A helical surface that mixes leucine and valine with many charged side chains poses a chemical problem: a binder must cover the greasy patches without stranding nearby charges away from water. Here that surface belongs to large ribosomal subunit protein uL29 from Lactococcus lactis subsp. cremoris, and the binder is a nanobody.

Target sequence: MKLSETKSLLKDLRALSVEELTTREAELKKELFDLRFQAAAGRLENTAKLDEVKKTIARVKTVQAELNK

Starting nanobody: QVQLQESGGGLVQAGGSLRLSCAASGRTFILTPMGWYRQAPGKEREFVATITYFGTTDYADSVKGRFTISRDNAKNTVYLQMNSLKPEDTAVYYCAAIRTSVTDIYGLRDSPAYWGQGTQVTVSS

All structures and outcomes are computed rather than measured, so effects on binding are at best plausible estimates. Residues are numbered sequentially along each chain, not by an antibody scheme.

## T103Q in CDR3

Is the target predicted to be held more firmly with T103Q than by the starting design? No, about as firmly. Neither threonine nor the longer glutamine makes lasting contact with the target, which may explain the indifference. The substitution is not kept.

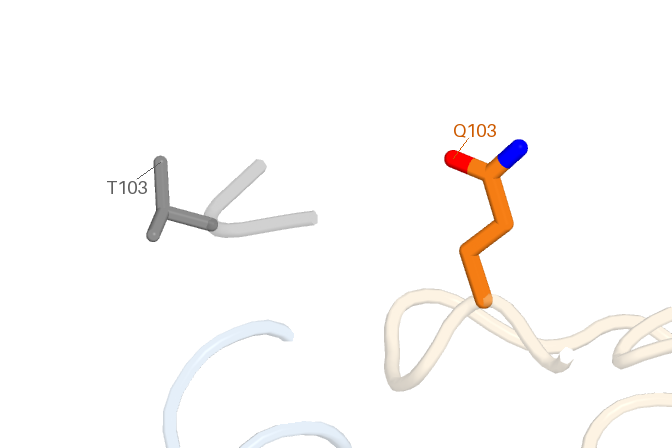
T103Q is overlaid on the old binder, with the old side chain gray and the new orange; target residues, blue in close-ups, are too distant to appear. Only one of the repeated predictions is pictured each time, with dashes for its possible hydrogen bonds; a bond that most other predictions lack is treated as absent in the text.

## T100K in CDR3

How does T100K affect the modelled bound state? It is essentially unaltered. Threonine only grazes target E27, while lysine makes backbone hydrogen bonds with target T23 and E27. Its positive charge finds no salt bridge, and T100 stays.

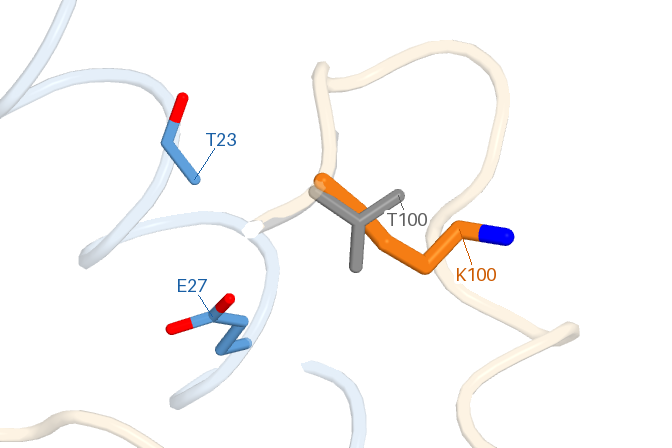
T100K is overlaid on the old binder beside target T23 and E27.

## I30R in CDR1

Does I30R make a stronger or weaker predicted binder? Neither; it is comparable. Isoleucine rests against target D12 and L16. Arginine lies against target L9 and D12 and forms a salt bridge with the latter. That gain may be offset as both this position and binder R27 leave target L16. I30 stays.

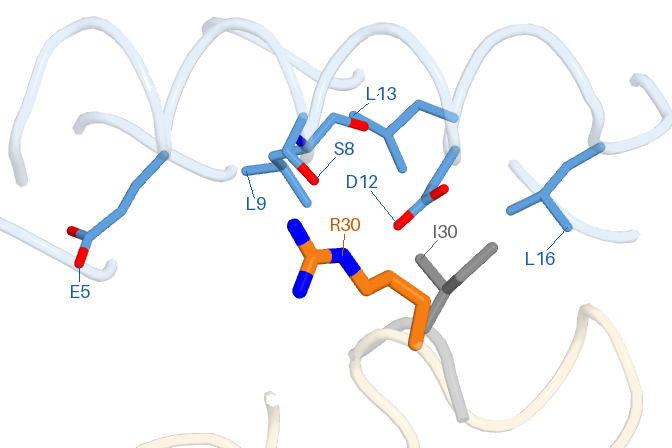
I30R is shown with target residues including L9, D12 and L16.

## F54Y in CDR2

Does the F54Y design lose predicted affinity? No, it is roughly preserved. Phenylalanine nestles among target L28, E31, E52, V53 and T56. Tyrosine adds a hydroxyl, but this design cannot be placed reliably, so contacts cannot explain the result. F54 stays.

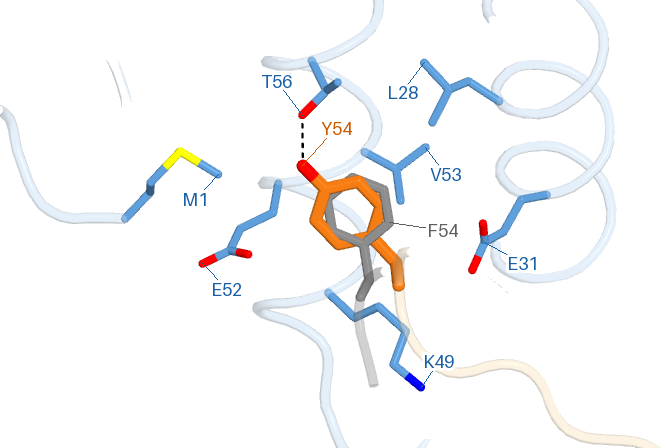
F54Y is shown with target residues including L28, E31, V53 and T56.

## F54M in CDR2

Is a firmer hold expected from F54M than from the best design so far? No, much the same. Methionine touches the same target residues as phenylalanine, suggesting that a flexible hydrophobic chain can stand in for the ring. It is not adopted.

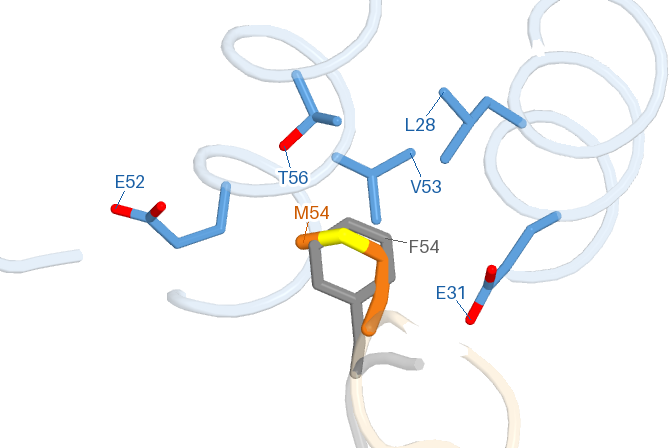
F54M is shown among target L28, E31, E52, V53 and T56.

## S101A in CDR3

What does S101A do to the computed bound state? It leaves it about as stable. Neither serine nor alanine touches the target consistently, so the hydroxyl seems dispensable in this design. S101 stays.

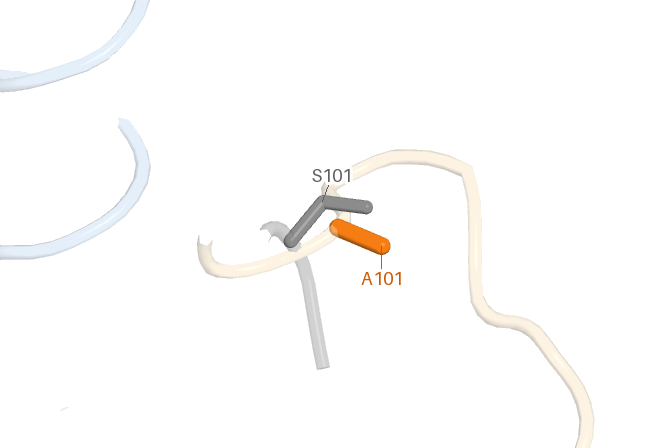
S101A is shown with no target residue near enough to draw.

## T52R in CDR2

With T52R, is the binder predicted to be stronger or weaker? Far stronger. Threonine hardly reaches target E31, whereas arginine lies along it and forms salt bridges with target E27 and D34. Binder F54, G55 and T56 also gain backbone hydrogen bonds to target E31.

These acidic residues line one face of a helix, and a long, positive side chain plausibly suits that stripe while settling the neighbouring loop. This becomes the best design so far, and R52 is carried forward.

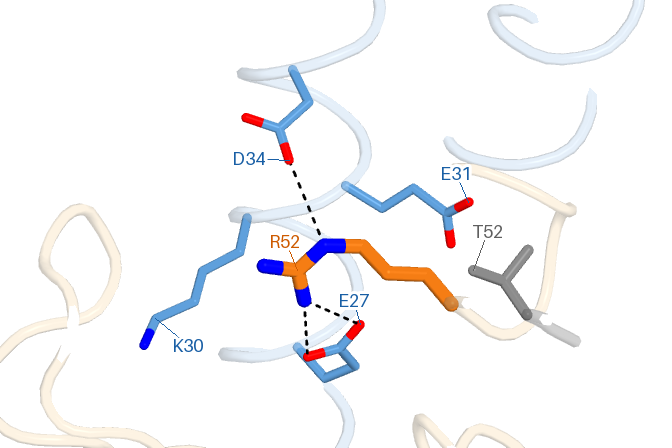
T52R is shown with target E27, K30, E31 and D34.

## S101A alongside R52

Does S101A cost predicted affinity now that binder R52 is present? Yes, affinity falls. Serine now brushes target A26 and K30, while alanine has no lasting contact. Binder R52 also loses its salt bridges to target E27 and D34, so the harm may be indirect. A substitution tolerated in one design can be costly in another, and S101 stays.

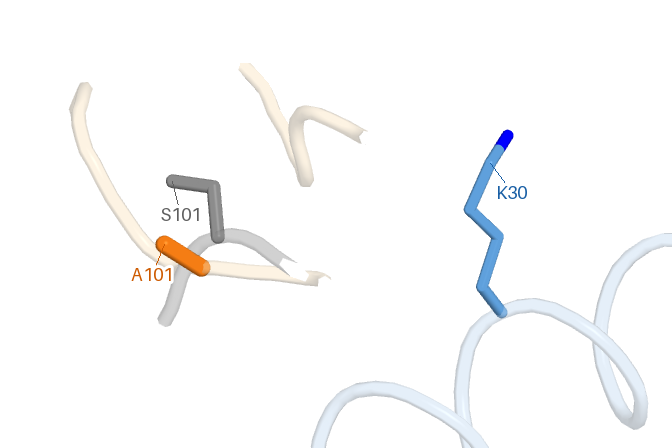
S101A is shown beside target K30.

## F54S in CDR2

Does F54S hold the target more firmly in the model than the best design so far? No, far less firmly. Serine hydrogen-bonds to target E31 but gives up the ring's packing against target L28, V53 and their neighbours. Given methionine's earlier tolerance, the likely requirement is hydrophobic bulk. F54 stays.

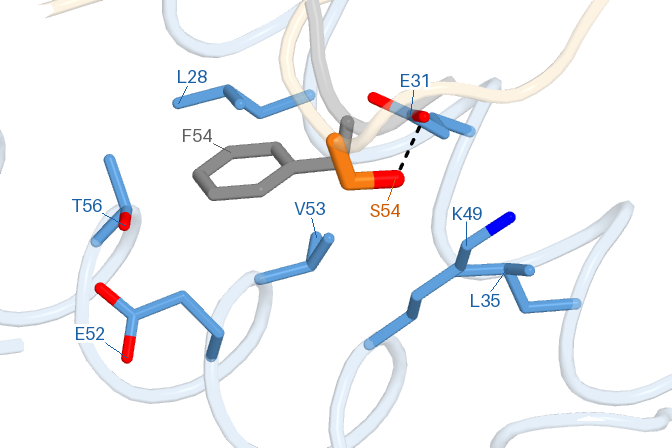
F54S is shown with target residues including L28, E31 and V53.

## T28W in CDR1

How does the modelled complex respond to T28W? Its stability hardly changes. Tryptophan keeps threonine's backbone hydrogen bond to target R24 and adds packing against target A15 and L16. The contacts do not explain why this brings no benefit, and T28 stays.

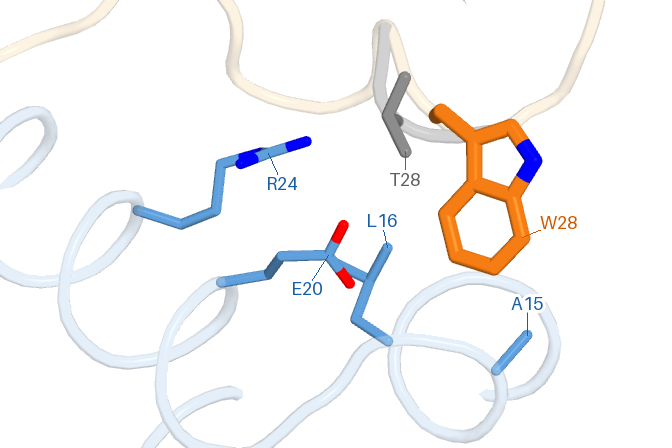
T28W is shown with target A15, L16, E20 and R24.

## L31Y in CDR1

Is L31Y expected to strengthen or weaken binding? To weaken it. Leucine sits against target L9, R24, L28 and T56. Tyrosine leaves target R24 and reaches L13 and V60, while binder R52 loses its salt bridge to target D34. The larger ring may shift the binder away from a better arrangement, and it is not kept.

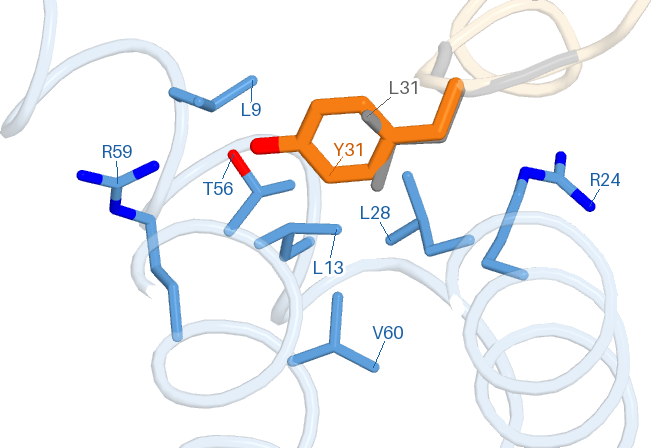
L31Y is shown with target residues including L9, L13, L28 and V60.

## L31I in CDR1

Does the L31I design lose computed affinity? No, it gains slightly. Isoleucine keeps contact with target R24 and L28, adds E27, and lets go of target L9 and T56. Branching nearer the backbone may fit this helix a little better. I31 joins R52 in the best design so far.

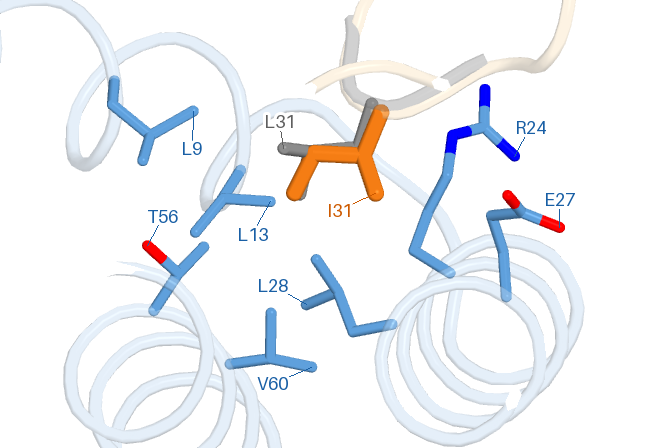
L31I is shown with target residues including R24, E27 and L28.

## I31R in CDR1

Does I31R tighten the predicted grip of the best design so far? No, it loosens it greatly. Isoleucine fits against target R24, E27 and L28, whereas the arginine design has no dependable placement. A long, charged chain may suit this spot poorly, though no contacts confirm that. I31 stays.

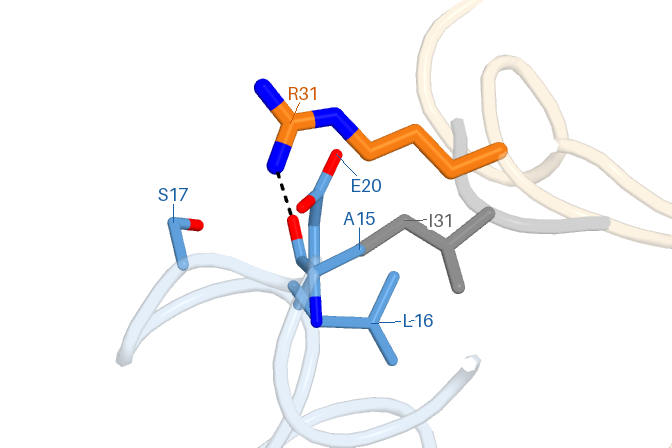
I31R is overlaid on the old binder, with target A15, L16, S17 and E20.

## V102H in CDR3

What is the impact of V102H on the computed bound state? Very little. Valine touches target T22 and A26; histidine keeps T22 and trades A26 for packing and hydrogen bonds with target T23. The new bonds may merely repay the cost of removing polar groups from water. V102 stays.

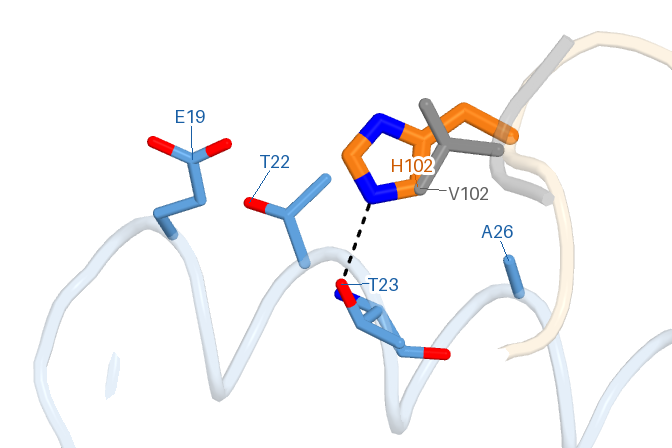
V102H is shown with target E19, T22, T23 and A26.

## P33R in CDR1

Does P33R give a stronger or weaker predicted binder? Stronger. Proline rests against target E27, while arginine only skims it, so direct contacts do not explain the gain. Extra positive charge near the acidic stripe, or a freer backbone, might contribute. R33 is kept.

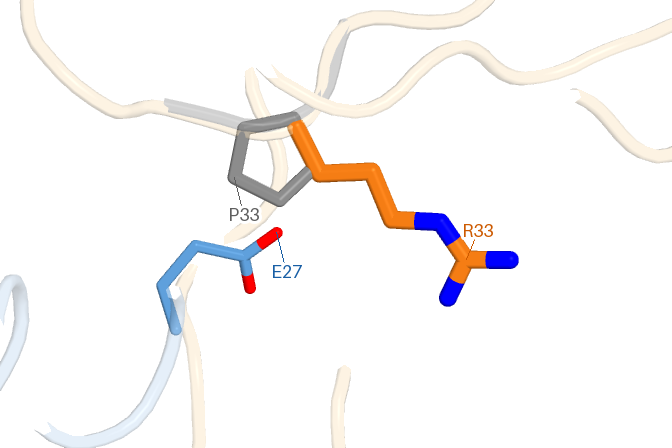
P33R is shown beside target E27.

## What the target wants

The best design overall carries L31I/P33R/T52R and is predicted to bind far better than the start, with a confidently modelled interface.

Final sequence: QVQLQESGGGLVQAGGSLRLSCAASGRTFIITRMGWYRQAPGKEREFVATIRYFGTTDYADSVKGRFTISRDNAKNTVYLQMNSLKPEDTAVYYCAAIRTSVTDIYGLRDSPAYWGQGTQVTVSS

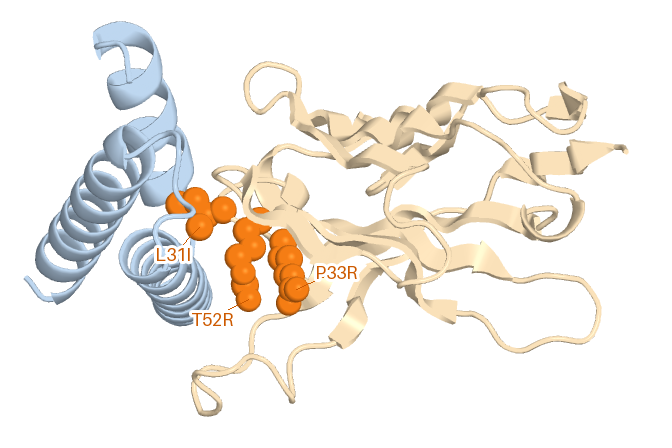
The final complex shows the target in pale blue, the binder in pale orange and the L31I/P33R/T52R side chains as orange spheres.

Above all, the predictions favor arginine at binder position 52, bridging target E27 and D34 while binder residues 53 to 56 make backbone hydrogen bonds with target E31. They also favor a large hydrophobic side chain at binder position 54, a compact aliphatic one at 31 and, for less clear reasons, arginine at 33. Around this core, binder R27 and D110 pair with target E20 and K30 respectively, and binder I30, T100 and V102 add packing.

The predictions disfavor shrinking binder position 54 to serine, placing tyrosine or arginine at 31, and swapping S101 for alanine once R52 is present. Extra contacts at binder positions 28, 100 and 102 bring no clear predicted gain.